# Fitting a minibinder to the edge of a V-set domain

A phenylalanine stands out from one strand of the target, an immunoglobulin V-set domain-containing protein from Percomorphaceae. The starting design, a 93-residue minibinder, surrounds that ring with nonpolar side chains and lays its own strand alongside the target's. Every structure and binding effect here is predicted by computation, and none is measured in a laboratory.

Target sequence: SSFLCSSVFLFKITSQCSVTLGGSVSIQLMTNASGQQLWCKKKLTSGSINIFSLKKEKVTIQGPYRNRTEFFINNGTLKITKVERNDSGEYTVDVFDPNGILLRTMNVKLDVQGKCLEPSSLPVYSC

Starting binder: GISGVDFDNLSFSSFFELLIKATEKEFAQILAKFHAKFFFPGMTLTFVDKNGKEYSKKELKELFEEERKKDPSYSGMSDAKIDMFFKFFAAQQ

This is the structural model for those sequences.
């Protein structure tokens, strides 16, 4: 039998980004997201949390991220500002055709780097 | 040809249709356009099956060789095209 008949293959696109705590990160996912359907989730220890979706040219950002997150359709860019340590993790962006069939998935690993702190009564460890 | 490719809706199965049917020159042009549309520095692309197994260039060539043995119509699934793909999309080629 054909190997296509035995498996469903997908394109998996991987990117890795680093950002300093409190800073901003811009992650370009594609050159132009117009006409695309996207769902972005962040992996958690158990399950996942939705970050944003794009459907019918409408960007919907989940409540905890509304004030710190933007998605720019015309250049396919996800921007997260005022980055917190809990923003670290693996994000998946699923791209669908108009009929809801998964075309490809993108994995972005975001690593939030700590700032070096001034000495205090506690040791300062490397960032 | 390349003028008929809907890159926004390109699935893996649609990609395989192009891989089988295109000449090596046409396929290189298709890869360049797909890369320009969806890829930026630091991005890599792999093939994964439904179980999440990522396929190396060697593993994919072996898989294509087995498919060519089973069905001669797959003669277009050449090692050269697989090499081209990894040149565009992998960190090392």
């Amino acid at each position: 039998s054909s190997f296509l008949c035995s498996s469903v293959f997908l394109f998996k696109i991987t990117s890795q980004c680093s950002v300093t705590l409190g800073g901003s990160v811009s992650i370009q996912l594609m050159t132009n997201a117009s006409g695309q359907q996207l769902w972005c989730k962040k992996k958690l220890t158990s399950g996942s949390i939705n970050i944003f979706s794009l459907k019918k040219e409408k960007v919907t950002i989940q409540g905890p991220y509304r004030n710190r997150t933007e998605f720019f359709i015309n250049n396919g860019t996800l921007k997260i500002t005022k980055v917190e340590r809990n923003d670290s993790g693996e994000y998946t962006v699923d791209v669908f055709d108009p009929n809801g069939i998964l075309l490809r998935t993108m994995n972005v690993k975001l690593d939030v780097q700590g700032k070096c702190l001034e000495p205090s009564s506690l040791p300062v460890y490397s960032c | 040809g390349i003028s008929g490719v809907d890159f926004d809706n390109l699935s893996f199965s649609s990609f395989f249709e192009l891989l089988i049917k295109a000449t090596e020159k046409e396929f290189a042009q298709i890869l360049a356009k797909f890369h320009a549309k969806f890829f930026f520095p630091g991005m890599t692309l792999t093939f994964v099956d439904k179980n999440g197994k990522e396929y190396s260039k060697k593993e994919l060539k072996e898989l294509f060789e087995e498919e060519r043995k089973k069905d001669p119509s797959y003669s277009g699934m050449s090692d050269a095209k697989i090499d081209m793909f990894f040149k565009f999309f992998a960190a090392q080629q």

Each step makes mutations in the running best binder, while the target stays the same.

## The paired strands and the binder's first loop

Binder F47 rests against target F11, F64 against target F3, and Y74 grazes target S2. What does F47W/F64L/Y74P do? It is predicted to weaken binding, so the starting design stays. No reliable pose emerges. Tryptophan may be too bulky beside target F11, though either other mutation could be responsible.

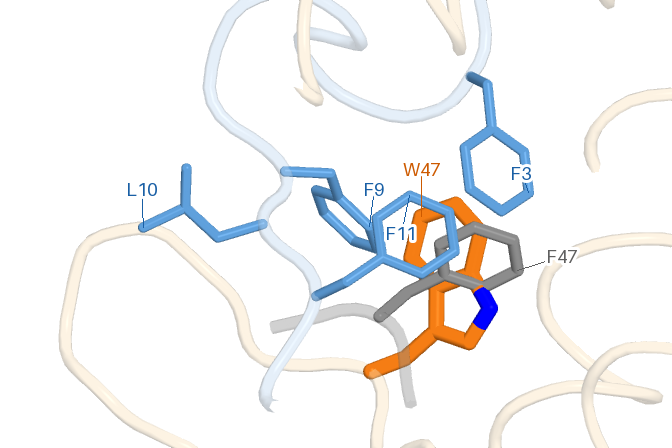
F47W near target F3, F9, L10 and F11, with the old side chain gray, the new one orange and target residues blue. The close-ups each come from a single predicted structure, whose polar contacts are dashed; the discussion ignores those that don't recur across predictions.

What about N9M/T46S, where N9 just reaches target D97, P98 and L103, and T46 pairs its backbone with target K12? Predicted affinity is far higher, and this becomes the running best. Binder M9 lies against target G35, Q36, D97 and P98, while S46 keeps the backbone bond. A long, flexible side chain plausibly fills space between the target loops that asparagine leaves open, but neither mutation is tested alone.

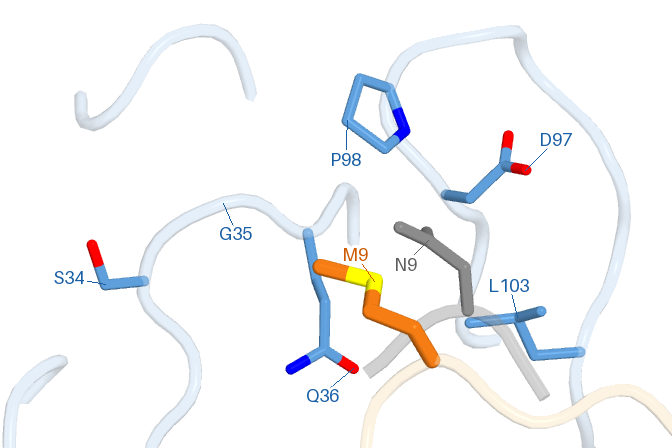
N9M beside target G35, Q36, D97 and P98.

Binder G1 has no lasting contact, and M43 leans on target I13 and S15. How does G1S/M43Q fare? It is computed to be strongly unfavorable and is dropped. Q43 keeps both contacts and hydrogen-bonds to target S15, while the new serine stays free. Elsewhere, binder M9 leaves target G35 and Q36, and F12 trades target F9 for L103 and R104. The contacts at the mutated positions do not explain the loss.

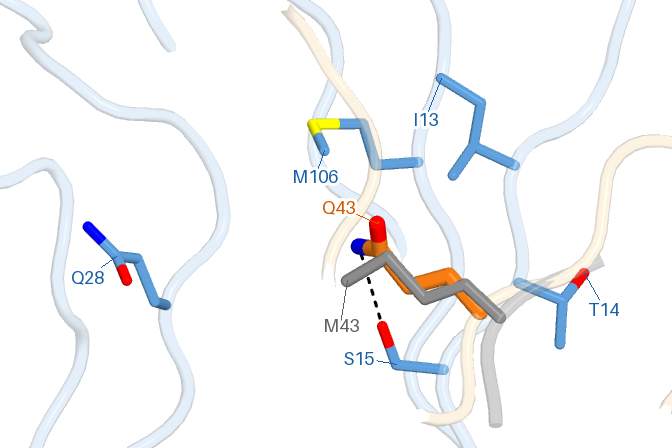
M43Q with target I13, S15 and Q28.

Binder S11 brushes target F11 and L103, S46 pairs with target K12, and E67 touches target F3. What follows from S11Q/S46I/E67W? The step is far inferior by the score. Q11 meets target I101, I46 adds target T14 to its pairing, and W67 moves to target L4, C5 and V8. However, binder D8 loses its backbone hydrogen bond to target R104, and M9 loses target G35 and Q36. The added bulk may displace the first loop.

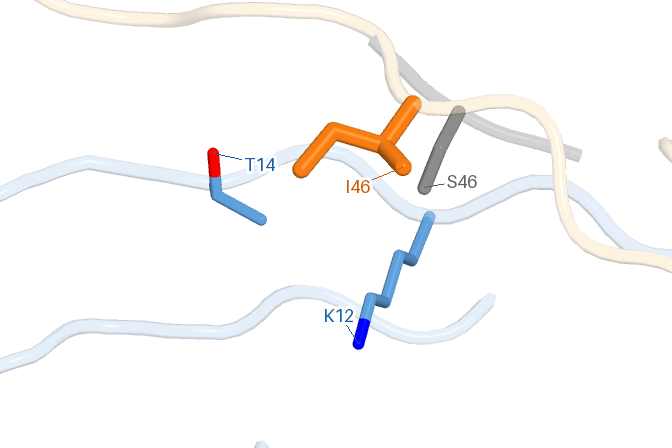
S46I opposite target K12 and T14.

## Around the target's aromatic rings

Binder F12 touches target L4, F9 and F11, F15 also touches target F11, and Y74 meets target L4 and hydrogen-bonds to target S2. What happens with F12L/F15L/Y74L? It is predicted to be harmful. L12 retains only target F11, L15 stays on that same ring, and L74 shifts to target F3, giving up the hydrogen bond. Leucine is still nonpolar, but probably covers this patch less fully than a flat ring.

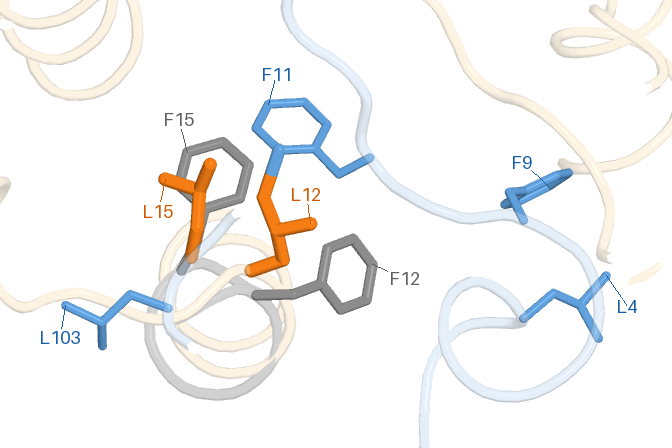
F12L and F15L among target L4, F9, F11 and L103.

And S46P/Y55W, given that S46 pairs with target K12 and Y55 sits on target F9? Predicted affinity is much lower, and the binder cannot be placed with confidence. Proline lacks the amide hydrogen used in strand pairing, which makes it a likely culprit, though the larger ring at binder position 55 may contribute.

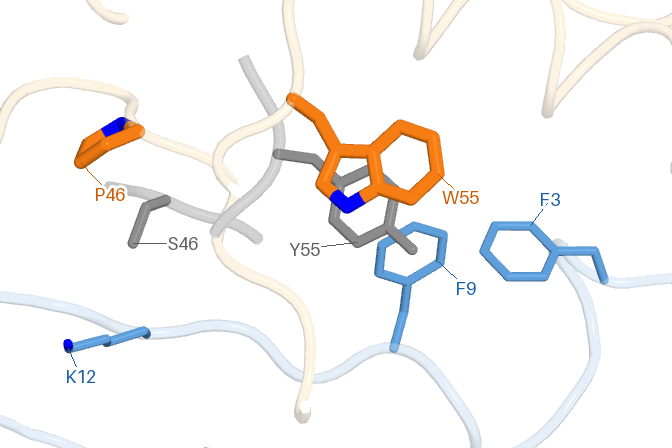
S46P and Y55W laid onto the earlier design's pose, near target F3, F9 and K12.

What if that tryptophan comes in F34Y/K37A/Y55W, which alters F34 on target F11 and K37, hydrogen-bonded to target T31, along with Y55 on target F9? This is predicted to weaken binding greatly, again leaving the pose uncertain. Y55W is common to both steps, which suggests crowding near target F9 without isolating the cause.

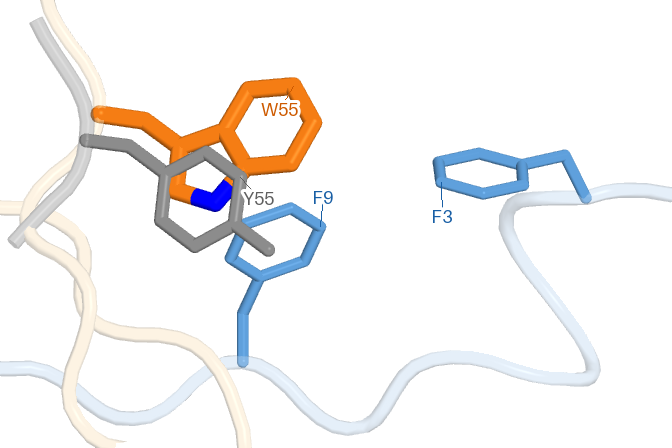
Y55W beside target F3 and F9.

Binder M9 spans target G35, Q36, D97 and P98, L63 touches target F3 and F9, and F64 now touches target L4. Which way does M9F/L63I/F64M go? It is computed to be unfavorable. The new phenylalanine and M64 keep their predecessors' partners, but I63 exchanges target F9 for L4, and binder F47 also loses target F9. Thinner packing around that ring may be the cost.

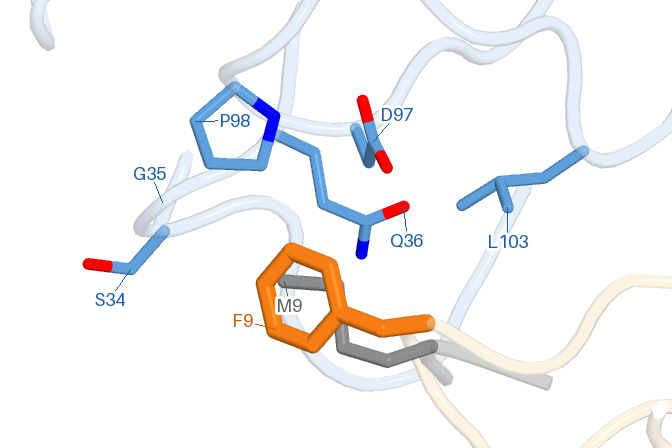
M9F against target G35, Q36, D97 and P98.

Suppose one side chain shrinks and another grows: what does F16L/L45W do, with F16 on target L4 and L45 on target F11? The result is inferior by the score, so the running best still carries only N9M/T46S. L16 holds its contact, while W45 turns to target I13. Binder K50 loses its backbone bond with target V8, hinting that tryptophan disturbs the strand pairing.

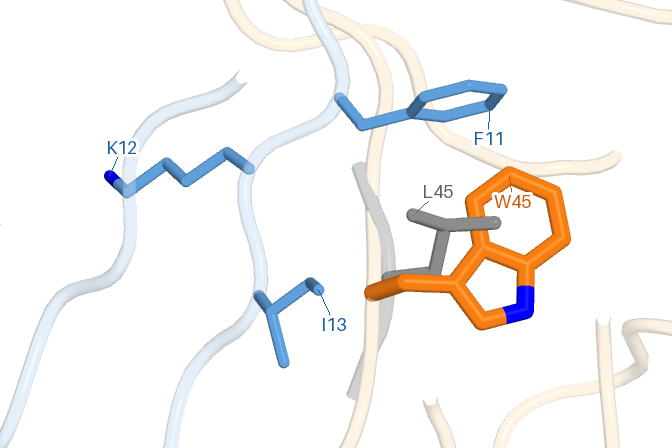
L45W near target F11, K12 and I13.

## The binder's strand and the loops around it

Binder F40 contacts target Q28, M43 contacts target I13 and S15, and F47 contacts target F9 and F11. What would you expect of F40L/M43Q/F47V? It is predicted to strengthen binding greatly, and all three mutations join the running best. L40 reaches target Q28 and M30, and V47 keeps both rings. Q43 stays on target I13 and hydrogen-bonds to target S15 and the backbone of target L29. Farther off, binder L10 gains a backbone hydrogen bond to target R104.

Valine suits a strand, and glutamine's amide can bridge polar groups. Since M43Q also appears in an earlier losing step, its value may depend on its neighbors.

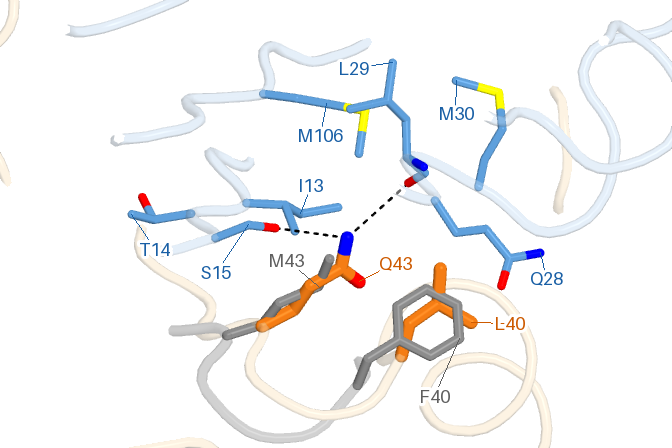
M43Q and F40L with target I13, S15, Q28, L29 and M30.

Binder M9 now rests on target D97 and P98, and F15 on target F11. How do the branched side chains of M9V/F15I compare? They are predicted to be very harmful. I15 still touches the ring, but V9 has no stable contact, and binder L10 loses its bond to target R104. Valine is probably too short to reach the target loop.

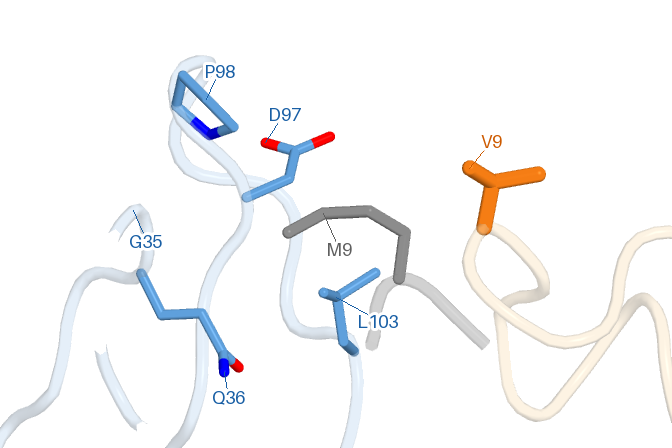
M9V with target Q36, D97, P98 and L103.

Within the strand, V47 touches target F9 and F11, and D49 touches target F9. What comes of V47M/D49N? By the score, it is far inferior. M47 meets both rings, while N49 only skims target V8, and the binder's first loop loses contacts with target L103 and R104. A longer side chain at position 47 or the missing charge at 49 could shift the binder's seating.

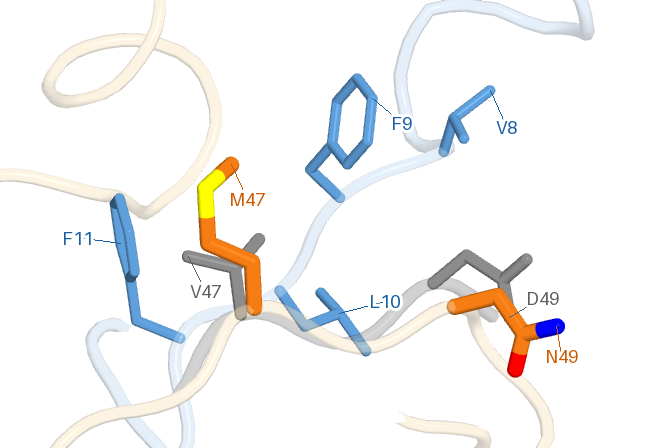
V47M and D49N along target V8, F9, L10 and F11.

Binder F38 lies against target I13 and R104, while Q43 touches target I13 and bridges target S15 and L29. What if F38Y/Q43L makes the first more polar and the second less so? The exchange is computed to be highly unfavorable. Y38 adds a hydrogen bond to target R104, and L43 sits against target I13 and S15 without either of glutamine's bonds. Losing that bridge may outweigh the gain.

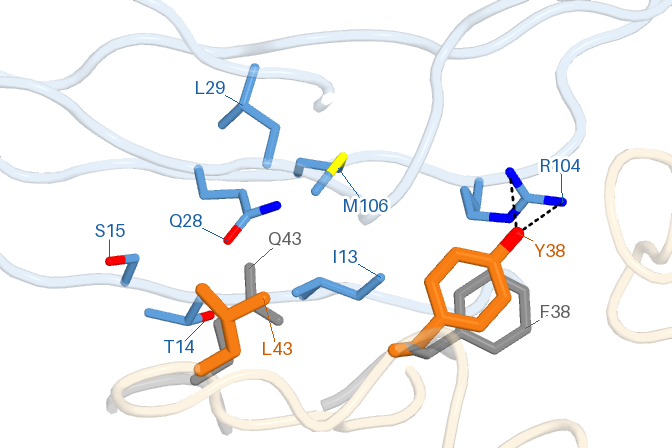
Q43L and F38Y near target I13, S15, L29 and R104.

Binder F7 grazes target R104, V48 pairs with target L10 and touches target L10 and K12, and E67 meets target F3. Where does F7A/V48I/E67R land? Predicted affinity is lower. A7 makes no lasting contact, I48 preserves valine's contacts, and R67 moves to target L4. Binder F34 also comes away from target F11, but no single cause stands out.

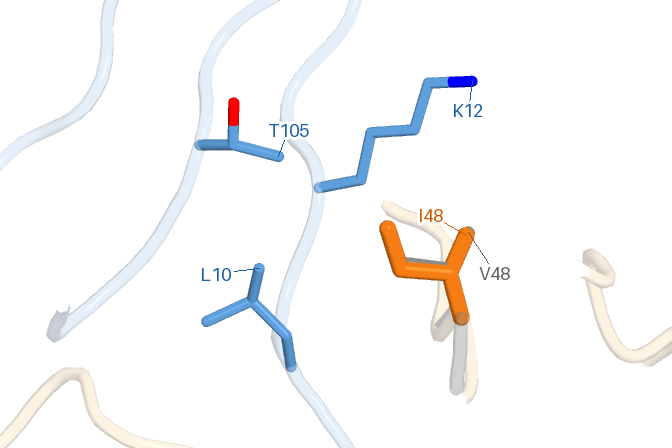
V48I beside target L10, K12 and T105.

How about F34I/L40M/Q43E, with F34 on target F11, L40 on target Q28 and M30, and Q43 bonded to target S15 and L29? This step is predicted to weaken binding. I34 loses contact, M40 keeps only target Q28, and E43 touches target I13 without hydrogen bonds. Glutamate resembles glutamine in shape, but its charged side chain cannot donate a hydrogen bond, which may account for part of the decline.

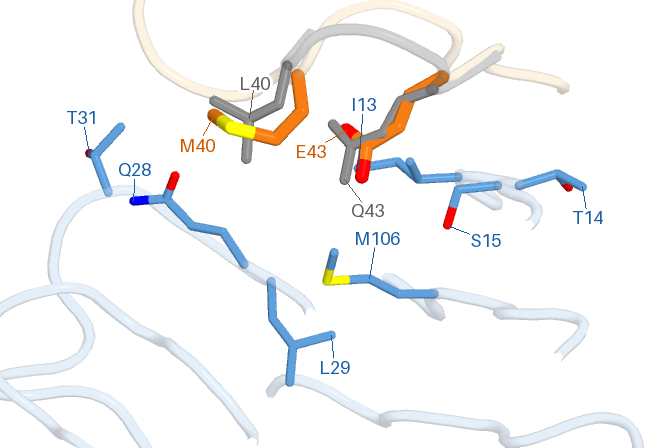
Q43E and L40M with target I13, S15, Q28 and L29.

## The binder's helices and the target's R104

Binder L10 has a backbone bond to target R104, F15 touches target F11, and F38 touches target I13 and R104. What is the effect of L10F/F15Q/F38A? It is predicted to be severely harmful, and there is no dependable pose to inspect. A polar group beside target F11 and a mere methyl at binder position 38 could both strip away nonpolar packing.

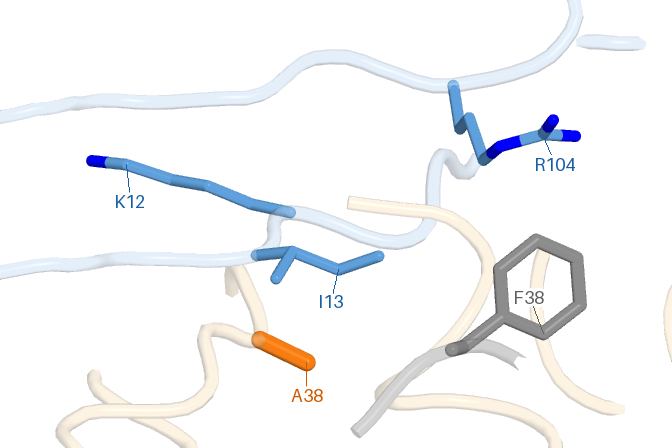
F38A laid onto the earlier design's pose, with target K12, I13 and R104.

Binder D8 also has a backbone bond to target R104, F12 covers target F9, L10 and F11, and T44 pairs with target T14. What does D8N/F12L/T44S bring? Predicted affinity is far lower. S44 keeps its pairing and adds a hydrogen bond to target T14, but N8 merely brushes target Q36, and L12 leaves the rings for target L103. As in the earlier step containing F12L, leucine seems to cover the aromatic patch poorly.

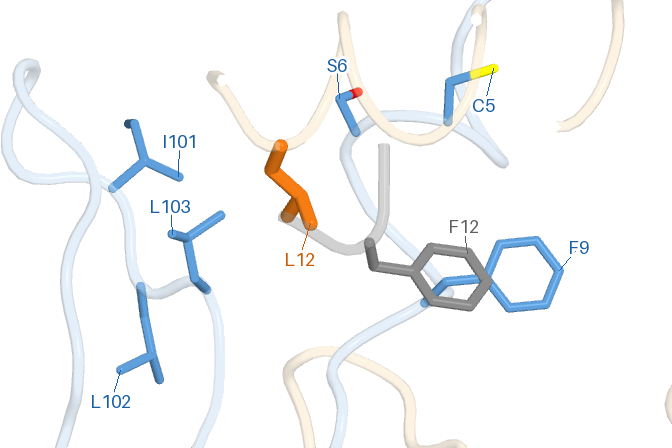
F12L, with the old binder laid onto the new pose, near target F9, I101, L102 and L103.

Binder S13 lightly touches target L4 and S6, and F38 still meets target I13 and R104. How does S13D/F38V turn out? It is computed to be favorable and becomes the running best. D13 only skims target L4, C5 and S7, and V38 keeps just target R104. Meanwhile, binder D8 gains a backbone hydrogen bond to target Q36, and L40 reaches target L29. The mutated residues' own contacts do not explain the gain, though valine may let nearby loops settle closer.

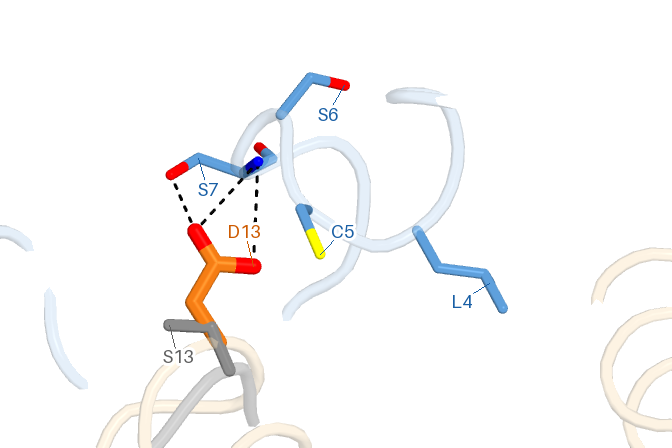
S13D near target L4, C5, S6 and S7.

## The whole interface

The best design overall carries N9M/S13D/F38V/F40L/M43Q/T46S/F47V. It is far superior to the start by the score, and its interface is predicted with confidence.

Final binder: GISGVDFDMLSFDSFFELLIKATEKEFAQILAKFHAKVFLPGQTLSVVDKNGKEYSKKELKELFEEERKKDPSYSGMSDAKIDMFFKFFAAQQ

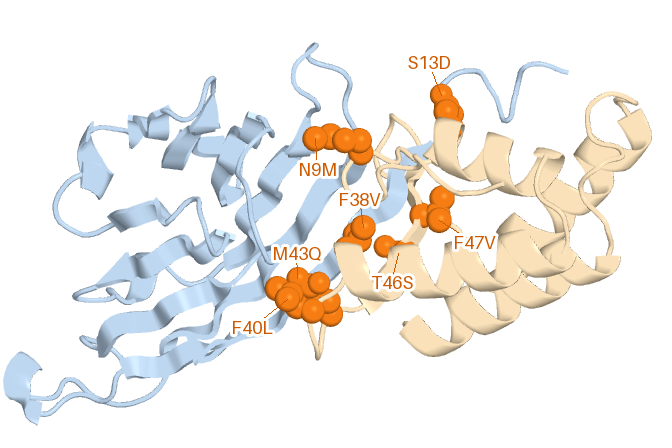
The whole final complex, with the target pale blue, the binder pale orange and side chains that differ from the start as orange spheres.

So what does this target want? Because mutations always come in groups here, preferences at single positions are inferences. The predictions favor a binder strand whose positions 44, 46, 48 and 50 pair with the backbone of target T14, K12, L10 and V8, with a small serine at 46 and a compact valine at 47. Around target F9 and F11, they favor nonpolar cover from binder F12, F15, F34, L45, Y55 and L63.

At the edges, they favor a long, flexible methionine at binder position 9 for target D97 and P98, and leucine at 40 for target Q28 to M30. In that company, glutamine at 43 bridges target S15 and L29. Valine suffices at 38 against target R104, at least alongside binder D13.

The predictions disfavor designs with proline or tryptophan in the binder's strand, tryptophan at 55, or no ring at 12, 15 or 34. They also count against shortening position 9 to valine and against removing the amide at 43 once its bridge has formed.